Mutating a nanobody against an HK97 gp10 family phage protein

The target, an HK97 gp10 family phage protein from Lachnospiraceae: MAQFSVEGLDNLMKDLSDLEFDRIAPMMLEEAVPILEKNVKRREALHRVSGDMQSSIKPTTARRGRDGYSISVRPTGNDRKGVSNMEKMVYLENGTSKQAATPVISPAVRESEEDVCRKMQEVFDREVDL

The starting nanobody binder, numbered sequentially rather than by an antibody scheme: QVQLQESGGGLVQAGGSLRLSCAASRSLSPAYSANWYRQPPGMQRELVATIGILGVTNYADSVKGRFTISRDRARNTVYLQMNSLKPEDTGVYYCNAKEFRFRTGRSYEYWGQGTQVTVSS

Folding the sequences together gives this model.
């Protein structure tokens, strides 16, 4: 799965309001995740896998974990033959004994980093008003 | 890597003043906080002053009213103004910063090497 996280910002915001962290961190991630979603879908399309894979690529909501918030983009569900779309993506990403790897996720994450970073900072600046 | 460099320490008579500076080697993200610590001779390092992301400050009881932490974001520098100095303020003063980096989505902590402050009676 393709993932971005906000980790440790809660410690930096602790003296002001924990509620501001729980509002701002998911907002940063959820407003930025369409950039990642677009790039994952675009790179998946280059491999001409079924339309079931393409339409299955979706973001999560932002999720609170131990160290902060995270958000992911990944294939969901099964194709018409009952084969997991996630499993098919893993074969593309890693290859098999009979098929060379043709990664989708790692290049999409790499391609997205600058624009996701810029978007998250725009949201932070807007909501914190520095 | 970010390097923090303290300056402004030295020898001063009791009742005097010093201003410590802490310069970062690059611009930090807007999401950073900074702290001053000190280590008195033979004692453990203790927190002296903090400044949060939005500029909220906090002080150890032993320095309230005498010390002021401030920040110049444009110069990437944090200051500690120390007035009405006492011999018990003697120690090595360390700058500390915590930065959330948007590029990685993670927070990082940096320490300076320290600057000696000696207050004579």
């Amino acid at each position: 799965m393709a993932q971005f996280s906000v980790e440790g910002l809660d410690n930096l915001m602790k003296d002001l309001s924990d509620l501001e962290f729980d509002r701002i961190a998911p907002m940063m991630l959820e407003e930025a995740v369409p950039i990642l979603e677009k790039n994952v879908k675009r790179r998946e399309a280059l491999h001409r896998v079924s339309g079931d894979m393409q339409s299955s690529i979706k973001p999560t909501t932002a999720r609170r974990g131990r160290d902060g918030y995270s958000i992911s983009v990944r294939p969901t569900g099964n194709d018409r033959k009952g084969v997991s779309n996630m499993e098919k993506m893993v074969y593309l990403e890693n290859g098999t004994s009979k098929q060379a790897a043709t990664p989708v996720i790692s290049p999409a994450v790499r391609e997205s980093e600058e624009d996701v970073c810029r978007k998250m900072q725009e949201v932070f600046d807007r909501e914190v008003d520095l | 890597q970010v390097q923090l460099q303290e300056s402004g320490g030295g020898l001063v008579q009791a009742g005097g003043s010093l201003r410590l500076s802490c310069a970062a080697s690059r611009s930090l993200s807007p999401a950073y906080s900074a702290n001053w610590y000190r280590q008195p001779p033979g004692m453990q390092r203790e927190l002296v002053a903090t400044i949060g992301i939005l500029g909220v400050t906090n002080y150890a009881d032993s320095v309230k009213g005498r010390f002021t932490i401030s920040r110049d974001r444009a110069r990437n520098t944090v200051y500690l103004q120390m007035n009405s100095l006492k011999p018990e303020d003697t120690g090595v003063y360390y700058c500390n910063a915590k930065e959330f980096r948007f590029r990685t989505g993670r927070s990082y902590e940096y320490w300076g090497q320290g600057t000696q402050v000696t207050v004579s009676s």

All structures and binding effects described here are computed predictions, not experimental measurements.

1. Assume the binder has leucine in place of Phe100, which rests against target Val6, Leu9 and Met28, and glutamine in place of Ser107, which hydrogen-bonds to the backbone of target Glu7 and Gly8. Is binding predicted to drop? Yes, sharply, so the starting design remains the current lead. No reliable binding arrangement emerges. Leucine may fill too little space or glutamine too much, but their effects cannot be separated.

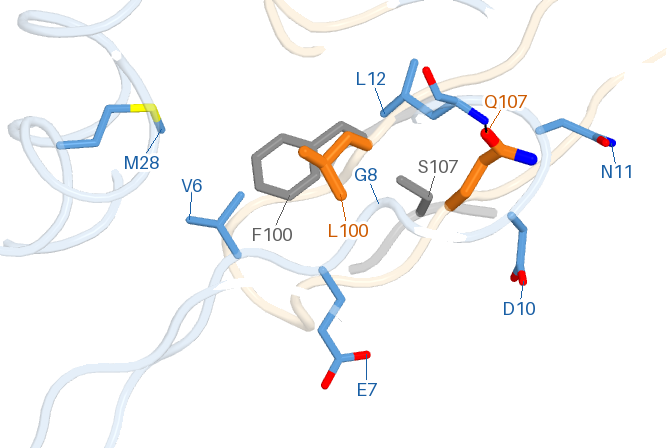
Leu100 and Gln107 near target Val6, Glu7, Gly8 and Met28, with old side chains gray, new ones orange and target residues blue. Only one of the repeated predictions is pictured each time, with dashes for its possible hydrogen bonds; the text follows the consensus of the predictions, so the two can differ.

2. Binder Ile53 lies against target Leu12 and Met13, while Ser107 holds the target backbone. Does tryptophan in place of Ile53, with histidine in place of Ser107, make the binder stick better? No, predicted binding is much worse, and the variant cannot be placed with confidence. Either larger ring could crowd its site.

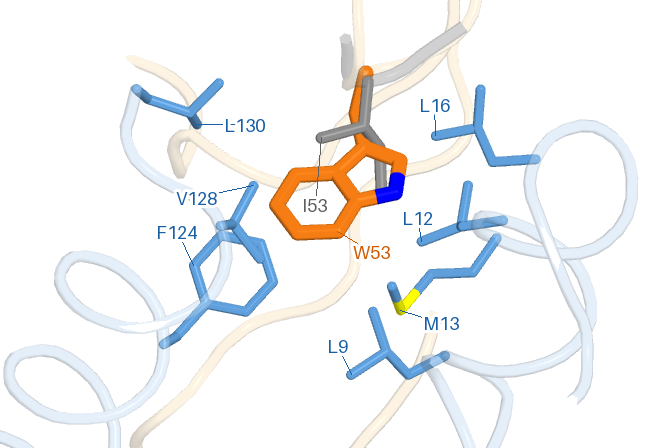
Tryptophan in place of Ile53, overlaid on the earlier pose near target Leu12, Met13 and Phe124.

3. What does leucine in place of Ile53, beside target Leu12 and Met13, do to the complex? It is predicted to strengthen it, and this variant becomes the current lead. Leu53 keeps both contacts, reaches target Phe124 and makes a backbone hydrogen bond to target Asp15, although binder Leu54 loses touch with target Val128. Moving the side chain's branch one carbon outward probably suits this hydrophobic patch.

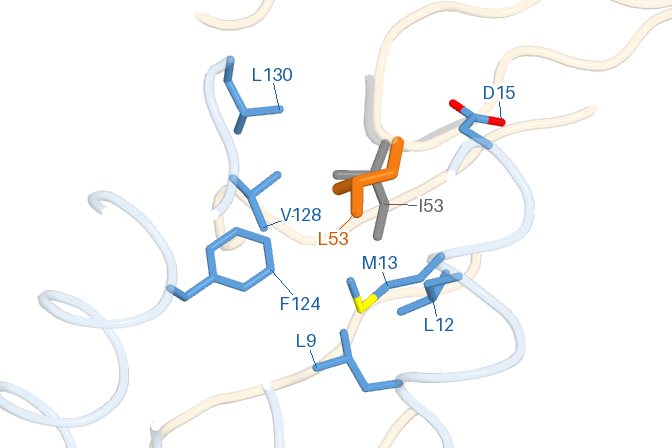
Leucine in place of Ile53, among target Leu12, Met13, Asp15 and Phe124.

4. Binder Gly105 hydrogen-bonds to target Glu7, backbone to backbone. Is aspartate in place of Gly105 likely to make the binder stickier? No, it is predicted to be far less sticky, with no dependable fit. The loop may need glycine's flexibility, and aspartate may also repel Glu7.

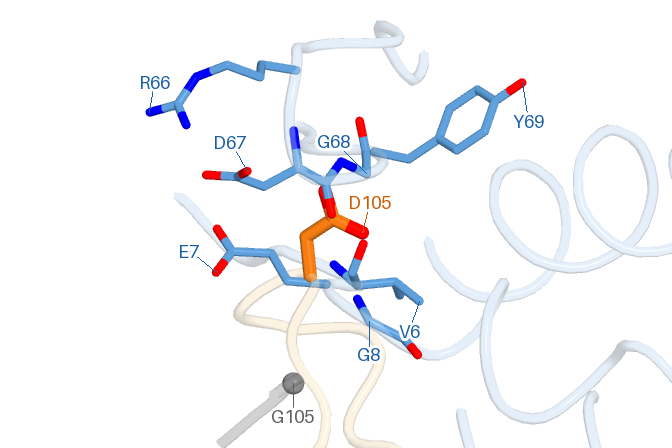
Aspartate in place of Gly105, overlaid on the earlier pose near target Val6, Glu7 and Asp67.

5. Binder Arg106 forms a salt bridge with target Glu7. Could tyrosine in place of Arg106 boost binding? No, computed binding falls steeply, and the variant's position is uncertain. Tyrosine has no positive charge to offer the glutamate, which probably explains the loss.

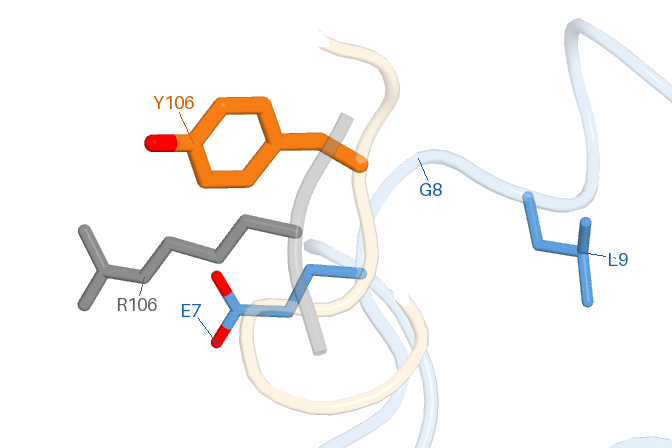
Tyrosine in place of Arg106, overlaid on the earlier pose near target Glu7, Gly8 and Leu9.

6. Binder Val56 sits against target Asp15, and binder Arg103 grazes target Cys117. Is lysine in place of Val56, with asparagine in place of Arg103, likely to strengthen binding? No, it is predicted to weaken it. Asn103 settles against Cys117, but Lys56 hardly reaches Asp15 despite their opposite charges. Losing valine's packing may be the cost, though either mutation could be responsible.

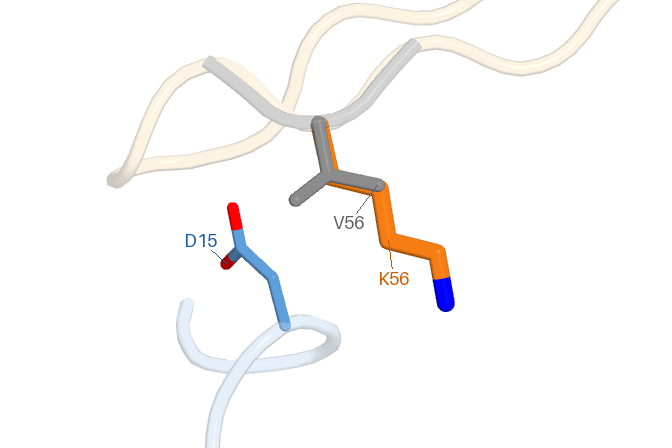
Lysine in place of Val56, beside target Asp15.

7. Suppose the binder carries isoleucine in place of Val56, next to target Asp15, and serine in place of Arg106, the partner of target Glu7. Is binding predicted to drop? Yes, by a wide margin, leaving no convincing complex. Serine cannot form the salt bridge, a plausible cause, but this pair alone cannot establish it.

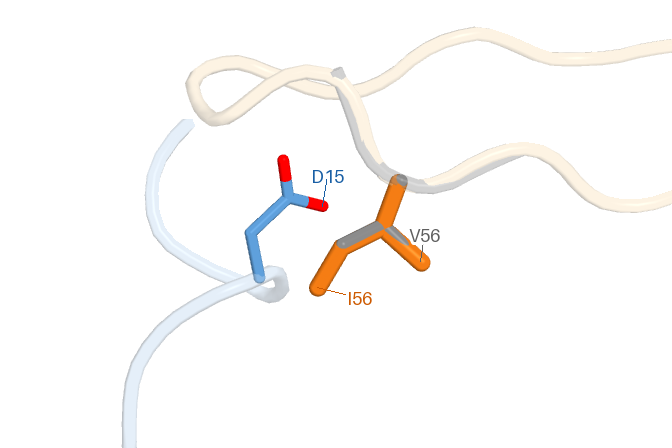
Isoleucine in place of Val56, overlaid on the earlier pose beside target Asp15.

8. Binder Tyr108 makes no lasting contact with the target. Does aspartate in place of Tyr108 help the binder stick? No, modelled binding is far worse, with no clear placement. Target contacts do not explain this; perhaps the tyrosine supports its own loop, CDR3.

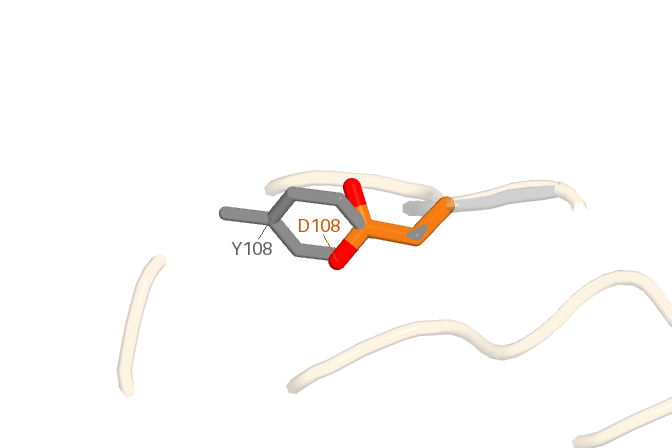
Aspartate in place of Tyr108, overlaid on the earlier pose, with no target residue close enough to draw.

9. Binder Leu53 nestles among target Leu12, Met13 and Phe124 and makes a backbone hydrogen bond to Asp15. What does arginine in place of Leu53 do to the complex? It is predicted to weaken it greatly, and no trustworthy arrangement appears. Burying a charge among those nonpolar side chains is probably costly.

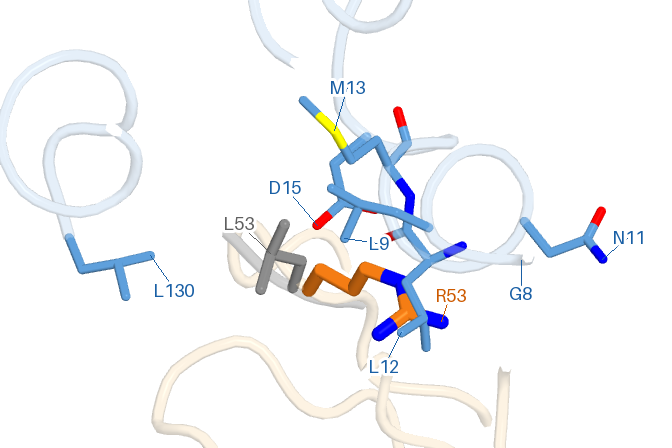
Arginine in place of Leu53, overlaid on the earlier pose near target Leu12, Met13 and Asp15.

10. Binder Leu53 occupies that same patch, while its CDR2 neighbour Leu54 touches target Asp15 and Leu16. Are methionine in place of Leu53 and isoleucine in place of Leu54 likely to make the binder stickier? Yes, predicted binding improves, and this variant becomes the current lead. Met53 keeps all of leucine's contacts. Ile54 still touches Asp15 and Leu16 and adds target Leu130, but lacks the backbone hydrogen bond that Leu54 made to Asp15. Broader hydrophobic packing may explain the gain, which belongs to the pair.

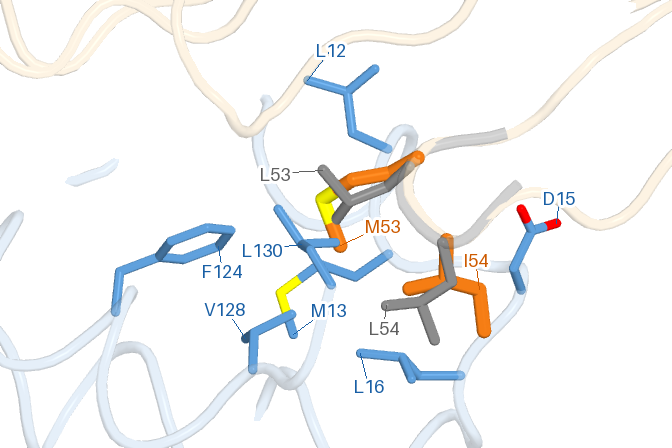
Methionine in place of Leu53 and isoleucine in place of Leu54, near target Leu12, Asp15, Leu16, Phe124 and Leu130.

11. Binder Pro30 only brushes target Gln121, Phe124, Asp125 and Leu130, and binder Glu99 skims target Leu12. Could aspartate in place of Pro30, with tyrosine in place of Glu99, boost binding? No, predicted binding falls heavily, and the fit becomes unreliable. Such light contacts explain little, though altered loop shapes might contribute.

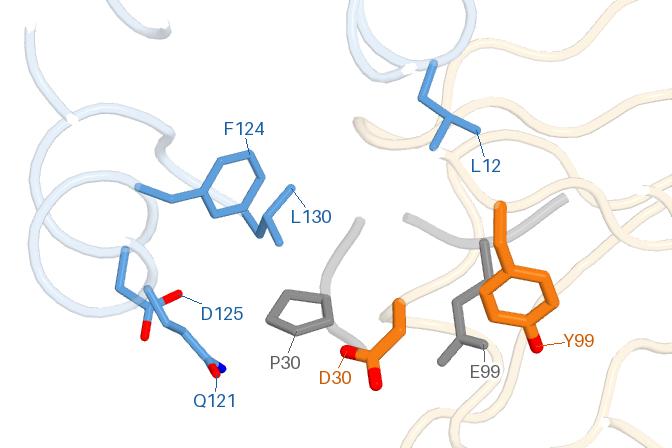
Aspartate in place of Pro30 and tyrosine in place of Glu99, overlaid on the earlier pose near target Leu12, Phe124 and Asp125.

12. Binder Met53 presses against target Leu12, Met13 and Phe124, while binder Gly55 scarcely meets target Asp15. Is phenylalanine in place of Met53, with aspartate in place of Gly55, likely to strengthen binding? No, it is predicted to be much weaker, with no settled orientation. The rigid ring may fit poorly, or the new aspartate may repel Asp15.

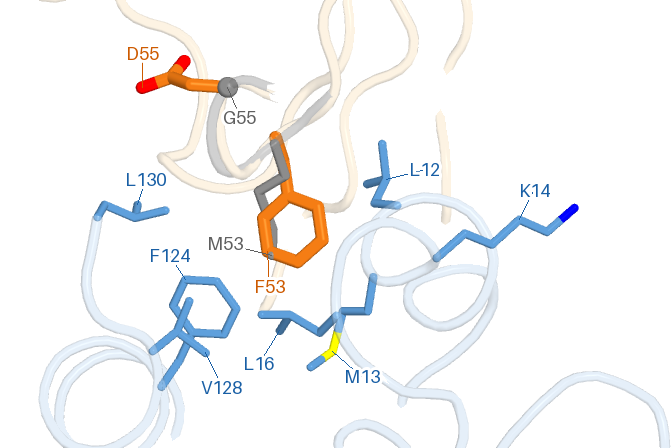
Phenylalanine in place of Met53 and aspartate in place of Gly55, overlaid on the earlier pose near target Leu12, Met13 and Phe124.

13. Assume the binder has phenylalanine in place of Arg103, which only grazes target Cys117. Is binding predicted to drop? Yes, steeply, and no credible complex results. The faint contact does not account for this; the site may prefer a polar side chain.

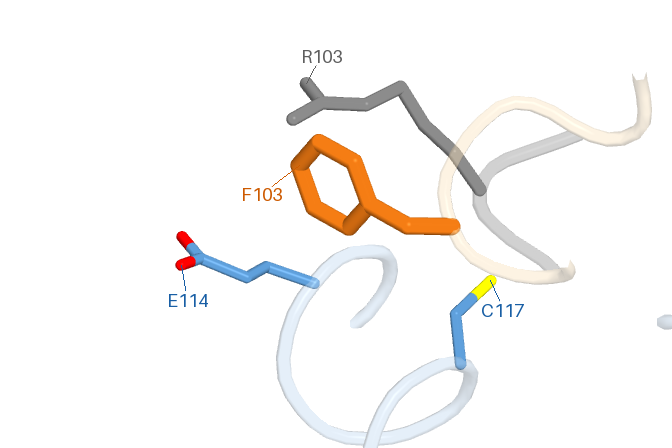
Phenylalanine in place of Arg103, near target Glu114 and Cys117.

14. Binder Ala31, in CDR1, rests against target Phe124. Does glycine in place of Ala31 make the binder stick better? No, computed binding is far worse, and the placement is doubtful. Removing the methyl group probably sacrifices a snug contact and may loosen the loop.

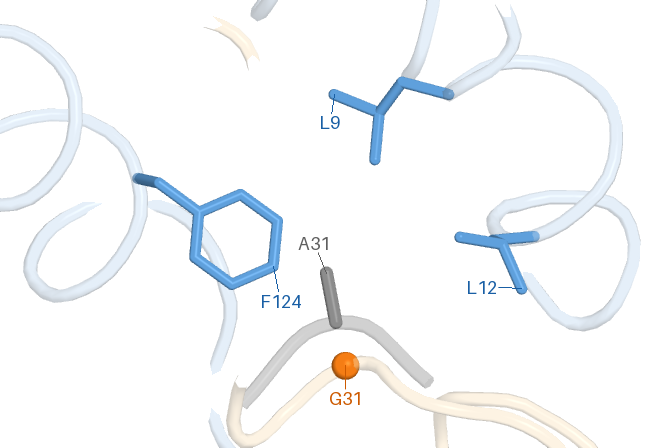
Glycine in place of Ala31, overlaid on the earlier pose near target Leu9, Leu12 and Phe124.

15. Binder Phe102 sits among target Met28, Met120, Gln121 and Phe124, whereas binder Glu99 just skims target Leu12. What do alanine in place of Glu99 and leucine in place of Phe102 do to the complex? They are predicted to weaken it severely, leaving no reliable structure. Leucine may underfill the ring's site, although the alanine could also matter.

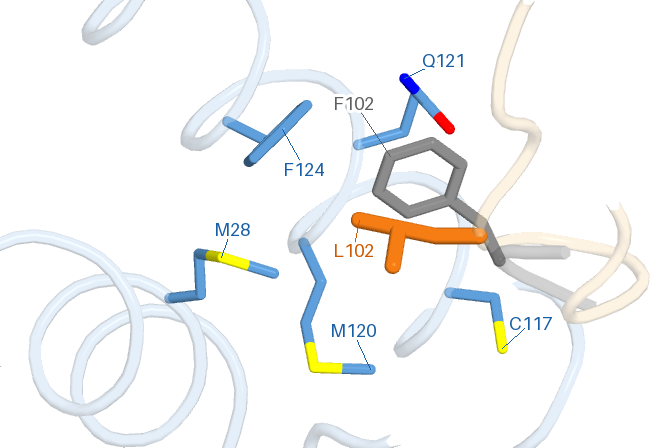
Leucine in place of Phe102, among target Met28, Met120, Gln121 and Phe124.

16. Binder Ala31 and Phe102 both lean on target Phe124. Are lysine in place of Ala31 and tryptophan in place of Phe102 likely to make the binder stickier? No, it is predicted to be much less sticky, with no well-defined fit. Either larger side chain could overcrowd the space around Phe124.

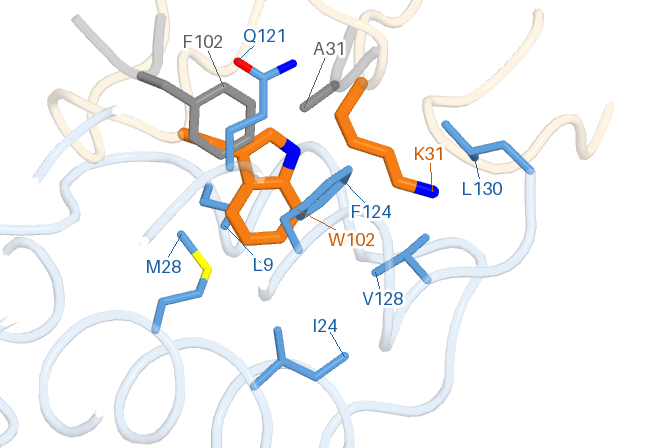
Lysine in place of Ala31 and tryptophan in place of Phe102, overlaid on the earlier pose near target Met28, Gln121 and Phe124.

17. Binder Arg106 still pairs with target Glu7. Could serine in place of Arg106, on its own, boost binding? No, modelled binding drops sharply, and the arrangement is uncertain. Small serine fares like bulky tyrosine, suggesting that the lost charge matters more than size. This mutation could also suffice to explain variant 7.

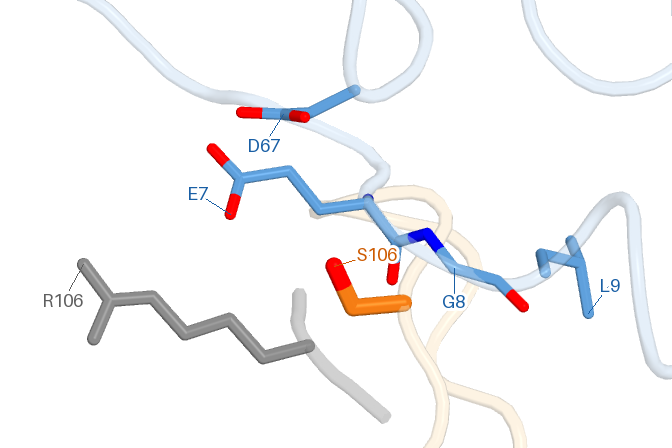
Serine in place of Arg106, overlaid on the earlier pose near target Glu7, Gly8 and Asp67.

18. Binder Val56 touches target Asp15, and binder Arg106 bridges to target Glu7. Is lysine in place of Val56, with tyrosine in place of Arg106, likely to strengthen binding? No, predicted binding is far weaker, without a convincing placement. The tyrosine alone causes a large predicted loss, and a positive charge at position 56 apparently cannot compensate.

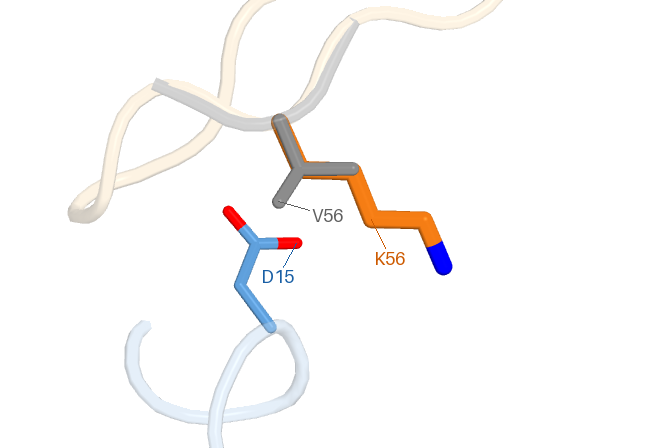
Lysine in place of Val56, overlaid on the earlier pose beside target Asp15.

The best design overall is variant 10, which differs from the start by methionine in place of Ile53 and isoleucine in place of Leu54. It is predicted to bind far better than the starting nanobody, with moderate confidence in the modelled interface.

Its sequence: QVQLQESGGGLVQAGGSLRLSCAASRSLSPAYSANWYRQPPGMQRELVATIGMIGVTNYADSVKGRFTISRDRARNTVYLQMNSLKPEDTGVYYCNAKEFRFRTGRSYEYWGQGTQVTVSS

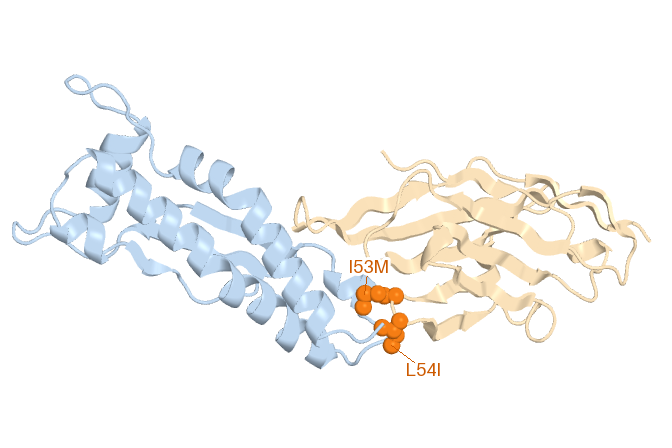
The whole final complex, with the target pale blue, the binder pale orange and the changed side chains, Met53 and Ile54, as orange spheres.

Against this target, the predictions favor a binder that covers the hydrophobic face of the helices while hydrogen-bonding to the strand at Glu7. In CDR2, they favor leucine or methionine at position 53, facing target Leu12, Met13 and Phe124. The best pairing tried is Met53 with Ile54, which reaches target Leu16 and Leu130, while binder Val56 lies against target Asp15. They also favor keeping the binder's small Ala31 against target Phe124, aromatic Phe100 against target Val6 and Leu9, and aromatic Phe102 among target Met28, Met120, Gln121 and Phe124, though neither ring is tested alone. Along the strand, binder Gly105 and Ser107 supply backbone hydrogen bonds, and Arg106 supplies a positive charge for target Glu7.

The predictions argue against arginine at binder position 53, aspartate at 105, glycine at 31 and loss of the charge at 106. They also favor retaining binder Arg103 and Tyr108, where a single mutation can be very costly despite little or no contact with the target.